# Nanobody substitutions against a winged helix-turn-helix regulator

The target is a winged helix-turn-helix transcriptional regulator from a Clostridiaceae bacterium.

Target sequence: MENTKDKYDIEIYADVLKVLGNKTRLSIVKILDRSESCVCYFTELFEMSQSAISQHMQRLKDIELIKEDPRKQWVFYTLDKDSIYYPFVKSIIDQVPDDIFDVDEIASFMEERCC

Starting nanobody, numbered sequentially: QVQLQESGGGLVQAGGSLRLSCVASGRTDGIHRTVWFRQAPGKERKFVAAISSRHTYYAESVKGRFTISRDNAKNTVHLQMNSLKPEDTAVYYCHSLDKETWRNYWGKGTQVTVSS

This is the structural model for those sequences.
Amino acid sequence: MENTKDKYDIEIYADVLKVLGNKTRLSIVKILDRSESCVCYFTELFEMSQSAISQHMQRLKDIELIKEDPRKQWVFYTLDKDSIYYPFVKSIIDQVPDDIFDVDEIASFMEERCC
Amino acid sequence: QVQLQESGGGLVQAGGSLRLSCVASGRTDGIHRTVWFRQAPGKERKFVAAISSRHTYYAESVKGRFTISRDNAKNTVHLQMNSLKPEDTAVYYCHSLDKETWRNYWGKGTQVTVSS
């Protein structure tokens, strides 16, 4: 594997931790590990503006933790499970409670509001 | 702190109706979204219906039969359940997320039993 050095670069992992060190972004990553979602769901769940949520999504995208999937008029997001940071992120978020959401609840919201 | 209390459960025959209530007490000013879940014996807890400051939405299995509504003056969310089926038999829980503290609150549940 040509990229073994990146697994041990403390600065990159510190940057991942800085991005996750926000309750909104940590919650978004936890949710996206279980279900794809749109910005509209997060504005609903957290009662935040679309622009505020979009800025959080951009920070997650810049560090390659999430992927976009454009579909017709909507952009869906998922956690990037092919990211070299995914095993590290997964080890953290598996310890984070998921009481704030339910996969069927997310799907029902998106069917009515994002599709 | 917030406390949620469900009421209105009971035994009803198939085709009947029940109205559940979820009353929030305590520091409720951060409570804007309430979700009903249900759990049948030996099964995982499942989403039923949600109401937020802006939207209502439902699980497919209850659309057209159940209606969620809110009475802000009484800090109460209702779940009107019509055309009940034996498959609706479960303990029904209400849940809220406080948008200021991000704390989760759950009620103790109310039993709904639908006989054939």
């Amino acid at each position: 594997m040509e990229n073994t050095k990146d697994k041990y670069d403390i600065e990159i992992y510190a940057d991942v931790l800085k991005v996750l060190g926000n309750k909104t972004r940590l919650s978004i990553v936890k949710i996206l590990d279980r279900s794809e979602s749109c910005v509209c769901y997060f504005t609903e769940l957290f009662e935040m503006s679309q622009s505020a949520i979009s800025q959080h999504m951009q920070r997650l995208k810049d560090i390659e933790l999430i992927k976009e999937d454009p579909r017709k008029q909507w952009v869906f997001y998922t956690l990037d499970k092919d990211s070299i940071y995914y095993p590290f992120v997964k080890s953290i978020i598996d310890q984070v409670p998921d009481d704030i959401f339910d996969v069927d609840e997310i799907a029902s919201f998106m069917e009515e509001r994002c599709c | 702190q917030v406390q949620l209390q469900e009421s209105g459960g009971g035994l009803v025959q198939a085709g009947g109706s029940l109205r559940l209530s979820c009353v929030a007490s305590g520091r409720t000013d951060g409570i804007h979204r309430t979700v009903w879940f249900r759990q049948a014996p030996g099964k995982e807890r499942k989403f039923v219906a949600a109401i937020s400051s802006r939207h209502t939405y439902y699980a497919e299995s209850v659309k057209g039969r159940f209606t969620i509504s809110r009475d802000n003056a009484k800090n109460t969310v209702h779940l009107q359940m019509n055309s009940l089926k034996p498959e609706d038999t479960a303990v029904y829980y209400c849940h809220s997320l406080d948008k200021e503290t991000w704390r989760n609150y759950w009620g103790k549940g109310t039993q709904v039993t639908v006989s054939s």

All structures and binding effects here are computed predictions, not measurements.

## 1. H95D, L97M and W102A

In the nanobody's CDR3, H95 grazes target D99, L97 touches target I100, and W102 lies against target K23, T24, S27 and F46. What happens with aspartate, methionine and alanine in their places?

Prediction: The mutant is strongly deleterious, with no reliable binding arrangement. Losing the large ring is a plausible cause, though the three substitutions cannot be separated.

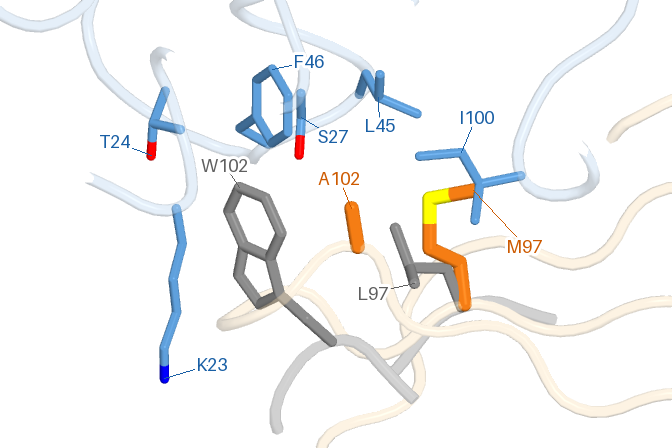
W102A and L97M near target K23, F46 and I100, with old side chains gray, new ones orange and target residues blue. The close-ups each come from a single predicted structure, whose polar contacts are dashed; some don't hold up in repeat predictions, and the text doesn't count them.

## 2. W102F

Suppose only W102 changes, offering target K23, T24, S27 and F46 a smaller aromatic ring. How does phenylalanine fare?

Prediction: The modelled interaction gets stronger, making this the running best. F102 keeps all those partners except S27, and nanobody L97 gains target L45. The compact ring probably fits this patch more comfortably.

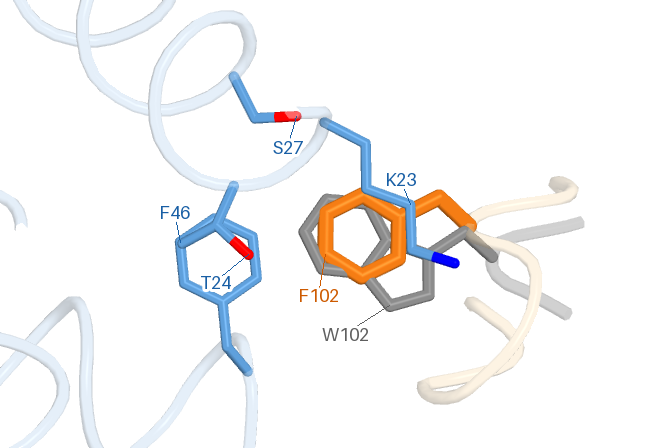
W102F beside target K23, T24, S27 and F46.

## 3. R33L, L97F and F102L

R33 in CDR1 touches target L45 and forms a salt bridge with target E105. In CDR3, L97 meets target L45 and I100, and F102 meets target K23, T24 and F46. What if all three change?

Prediction: The interaction weakens and the nanobody shifts. L33 keeps L45 but loses the bridge, F97 trades I100 for target F101, and L102 retains only F46. Both the missing charge and the reduced coverage at 102 may contribute.

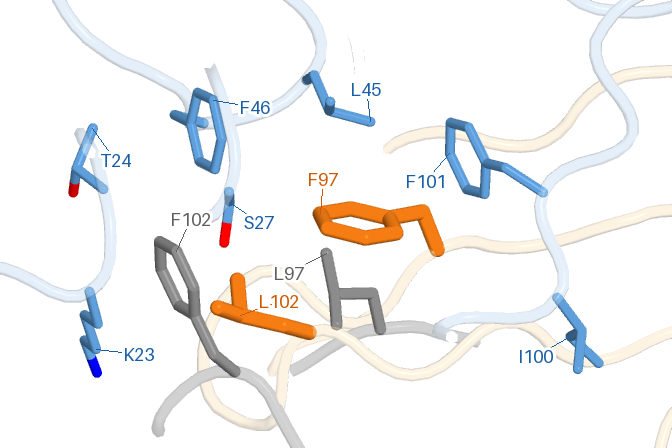
F102L and L97F near target F46, I100 and F101.

## 4. T56D, Y57E and Y58Q

In CDR2, Y57 hydrogen-bonds to target E105 and rests against it and target S108 and F109. T56 and Y58 only skim the same helix. Does a more acidic loop suit this surface?

Prediction: The mutant is deleterious. E57 forms a salt bridge with target R113, which also bonds to the D56 backbone, while Q58 stays peripheral. However, the tyrosine's hydrogen bond disappears, and the nearby target glutamates probably disfavor added negative charge.

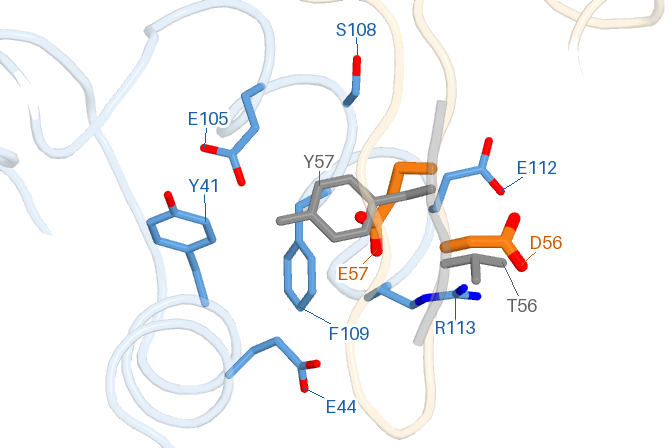
Y57E and T56D near target E105, F109 and R113.

## 5. T56G, K99L and N104S

Nanobody T56 brushes target E112 and R113. In CDR3, K99 is marginally in contact with target F46 and E47, and N104 touches target I100. What do glycine, leucine and serine bring?

Prediction: Together they are beneficial and join the running best. L99 settles against F46 and E47, S104 hydrogen-bonds to both the backbone and side chain of target D99, and G56 makes little contact. Added nonpolar contact and a well-placed hydroxyl could each help.

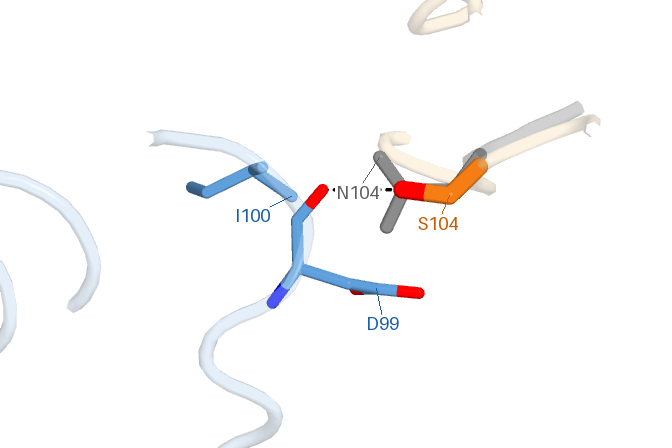
N104S beside target D99 and I100.

## 6. S52N, Y57K and F102N

In CDR2, S52 hydrogen-bonds to target E44, and Y57 contacts target E44, E105 and F109. Nanobody F102 now spans target K23, T24, S27 and F46. Can asparagines and a lysine do these jobs?

Prediction: The effect is severely deleterious, and the model cannot place the nanobody with confidence. Two aromatic contact surfaces vanish together, which lysine's attraction to the target's acids apparently cannot offset.

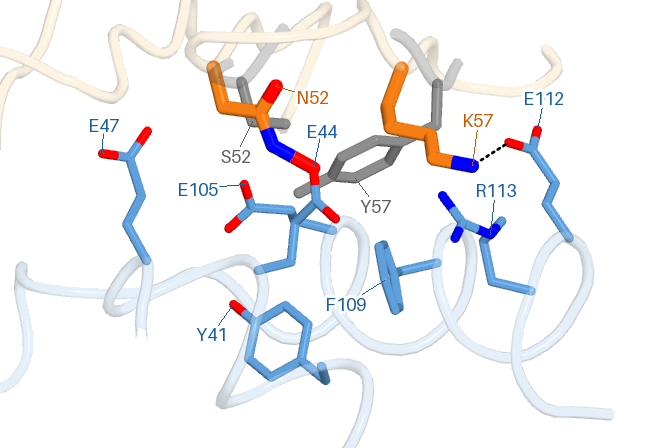
Y57K and S52N near target E44, E105 and F109.

## 7. R54K, L99M and E100Q

R54 in CDR2 hydrogen-bonds to the backbone of target M48. In CDR3, L99 lies against target F46 and E47, and the E100 backbone bonds to target K23. How are three conservative substitutions received?

Prediction: The modelled interaction gets weaker. K54 and Q100 retain only glancing contacts, and M99 trades E47 for target L45. Nanobody H95 and S104 also lose their bonds to the target D99 backbone, suggesting that even similar side chains can unsettle the loop.

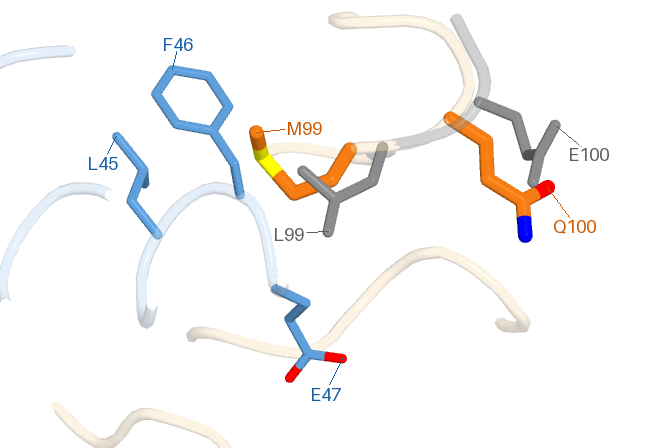
L99M and E100Q near target L45, F46 and E47.

## 8. S52K, F102Y and S104N

Nanobody S52 bonds to target E44, F102 covers the patch around target F46, and S104 bonds to target D99. What follows when each grows larger?

Prediction: The mutant is strongly deleterious and yields no dependable complex. Earlier designs accommodate N104, so suspicion falls more on the long lysine or tyrosine's added hydroxyl, although neither is tested alone.

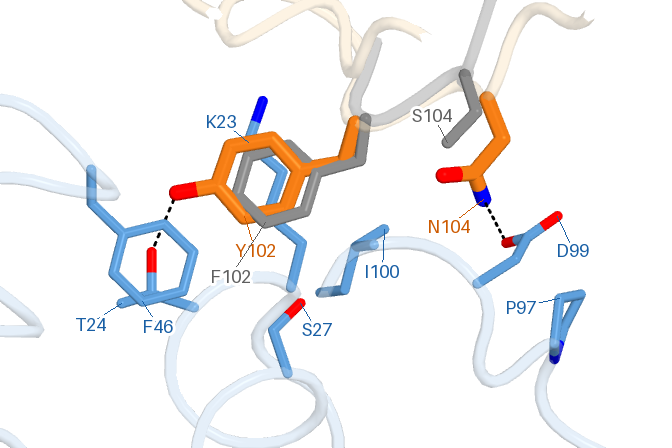
F102Y and S104N near target K23, F46 and D99.

## 9. S53R

S53 in CDR2 hydrogen-bonds to target E47 through both backbone and side chain. What does a positive charge do here?

Prediction: The substitution is neutral and is not carried forward. R53 lies against E47 and forms a salt bridge, but the serine's hydrogen bonds go. One polar interaction seems simply to replace another.

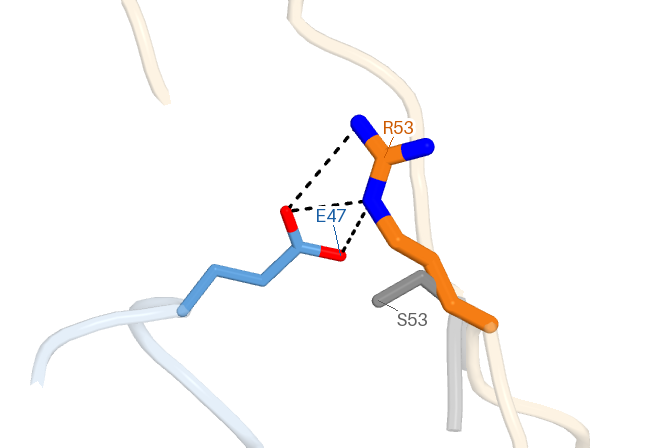
S53R beside target E47.

## 10. Y57P, Y58F and F102Q

Nanobody Y57 contacts target E44, E105 and F109, Y58 skims target S108 and E112, and F102 covers the patch around target F46. How do proline, phenylalanine and glutamine compare?

Prediction: They are severely deleterious, leaving the binding geometry uncertain. Two well-engaged rings are removed, and proline may also distort CDR2. The mild change at 58 cannot be judged in this company.

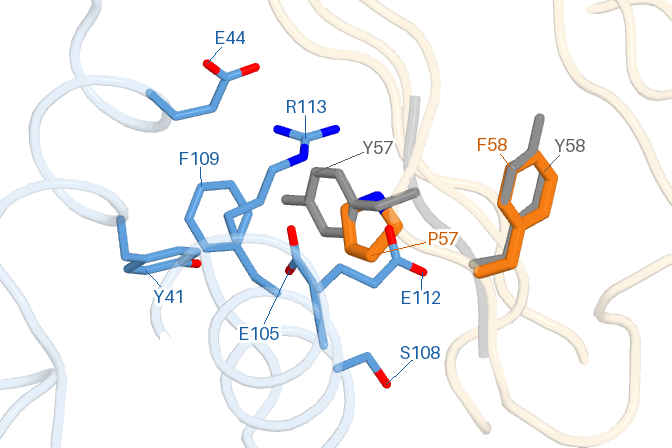
Y57P and Y58F near target E105, S108 and F109.

## 11. Y57S, L97N and T101V

Nanobody Y57 hydrogen-bonds to target E105 and leans on target E44 and F109. In CDR3, L97 touches target I100, while T101 has no consistent partner. What comes of changing these three?

Prediction: The interaction becomes much weaker. S57 scarcely reaches the target, N97 keeps I100 and bonds to its backbone, and V101 remains unengaged. Nanobody F102 also loses target T24 and F46. Serine probably cannot replace tyrosine's reach, though disturbance of CDR3 may matter too.

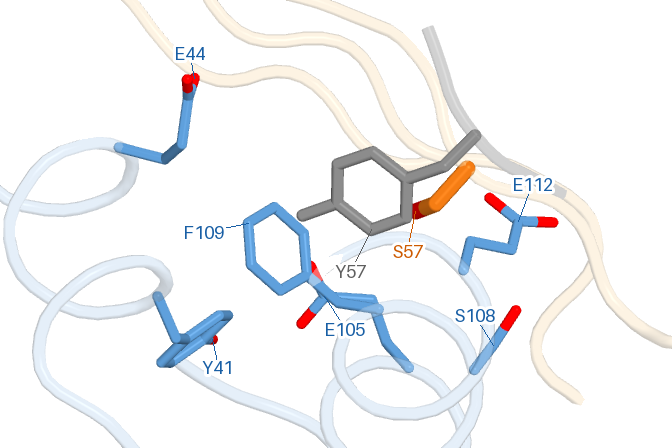
Y57S near target E44, E105 and F109.

## 12. H32G, R54N and H55G

H32 in CDR1 touches target E47. In CDR2, R54 bonds to the target M48 backbone and H55 rests against target R113. What happens when all three shrink?

Prediction: The mutant is beneficial and becomes the running best. N54 hydrogen-bonds to target E44, and the backbones of N54 and G55 both bond to R113. G32 hardly meets E47, while nanobody R33 gains a bond to target Y41. Less bulk may let the loops approach more closely, but no single substitution can take the credit.

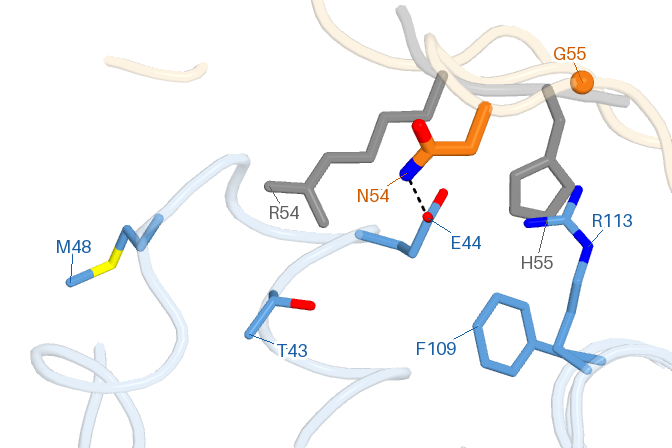
R54N and H55G near target E44, M48 and R113.

## 13. R33D, S52R and A59T

Nanobody R33 now bonds to target Y41 and the target I100 backbone while pairing with target E105. In CDR2, S52 bonds to target E44 and A59 grazes target S108. How does redistributing charge play out?

Prediction: It is strongly deleterious, and no credible pose emerges. Aspartate would likely repel E105, and arginine may be too bulky for the serine's position.

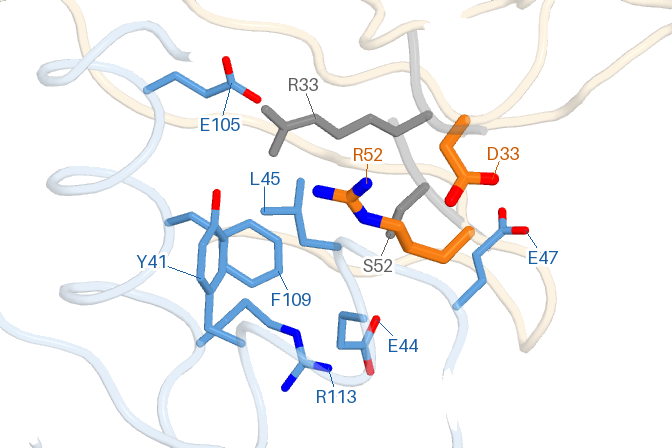
R33D and S52R near target Y41, E44 and E105.

## 14. R33V, S52T and Y57H

Nanobody R33 and Y57 both engage target E105, and S52 bonds to target E44. Can valine, threonine and histidine stand in?

Prediction: This mutant is also severely deleterious, with no trustworthy placement. Threonine keeps a hydroxyl and histidine a ring, but valine cannot form a salt bridge. Changing both partners of E105 at once may be the main cost.

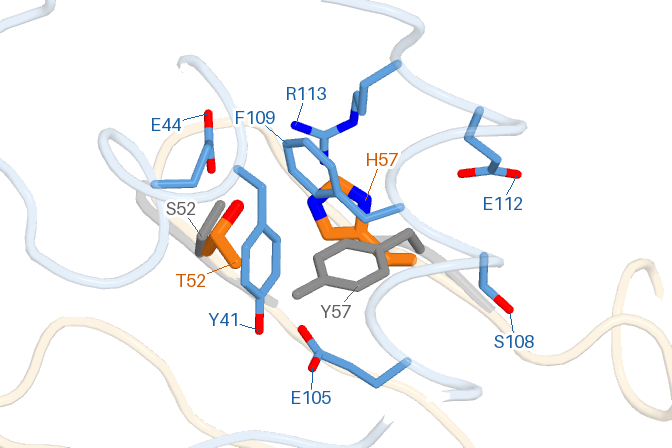
Y57H and S52T, laid onto the earlier design's pose, near target E44, E105 and F109.

## 15. F102G

Nanobody F102 still contacts target K23, T24, S27 and F46. What if this side chain alone is removed?

Prediction: The modelled interaction gets far weaker. G102 leaves that patch and only brushes target I100, and nanobody S104 loses its bond to the target D99 backbone. This single substitution points to the ring as an anchor for CDR3.

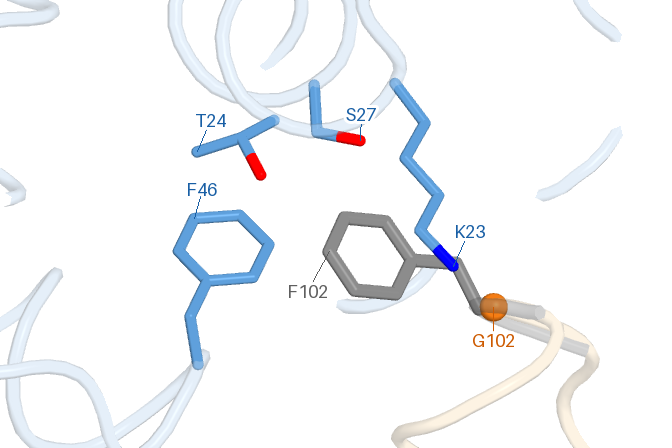
F102G beside target K23, T24, S27 and F46.

## 16. N54L

Nanobody N54 hydrogen-bonds to target E44 and, through its backbone, to target R113. What does a nonpolar residue of similar size do?

Prediction: The effect is neutral, so N54 stays. L54 contacts both residues and bonds to them through its backbone, while nanobody S53 gains bonds to E44. These contacts appear to compensate for the missing amide.

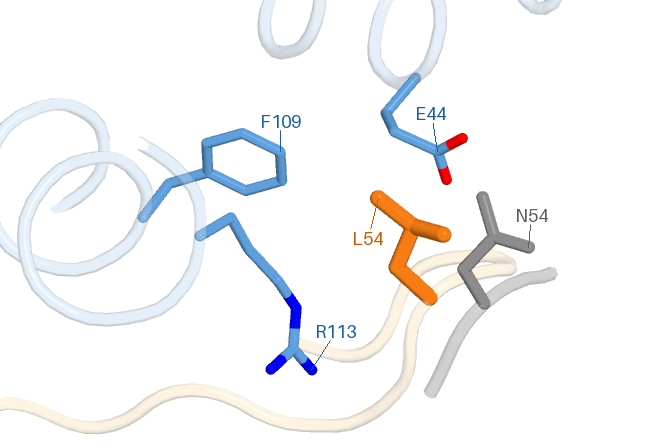
N54L beside target E44, F109 and R113.

## What this target wants

The best design comes from mutant 12 and carries H32G, R54N, H55G, T56G, K99L, W102F and N104S. Its interface is confidently modelled, and it is predicted to bind far better than the start.

Final sequence: QVQLQESGGGLVQAGGSLRLSCVASGRTDGIGRTVWFRQAPGKERKFVAAISSNGGYYAESVKGRFTISRDNAKNTVHLQMNSLKPEDTAVYYCHSLDLETFRSYWGKGTQVTVSS

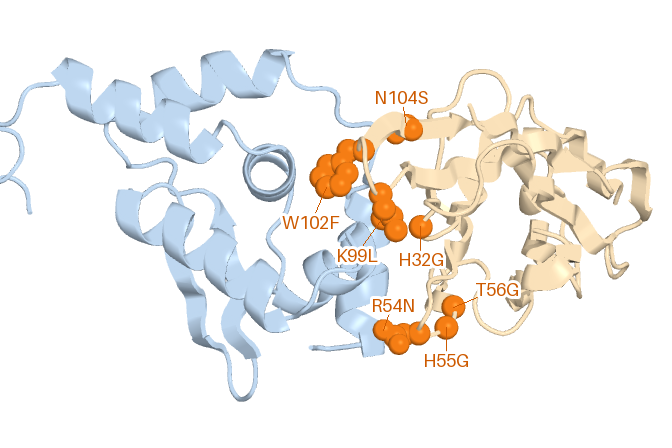
The final complex, with the target pale blue, the nanobody pale orange and side chains differing from the start as orange spheres.

The predictions most clearly favor phenylalanine at nanobody position 102, against target K23, T24, S27 and F46. Alone, it outperforms both tryptophan and glycine. Around it, they favor nonpolar L97 and L99 against target I100 and F46, and a small hydroxyl at 104 for target D99.

On the target's acidic surface, they favor positively charged R33 and aromatic, hydrogen-bonding Y57 for E105, with small S52 for E44. Every mutant altering these nanobody positions fares worse, although always with other substitutions present. A compact stretch at 54–56 lets the nanobody backbone meet target R113, and positions 53 and 54 tolerate some variety. Untested framework residues complete the interface: F37 meets target D102, F47 meets target D104, E105 and S108, and K63 pairs with target E112.

The predictions argue against stripping the rings from 57 or 102, enlarging 52, or placing acids near the target's glutamates. A new salt bridge is no guarantee of improvement when it displaces existing contacts.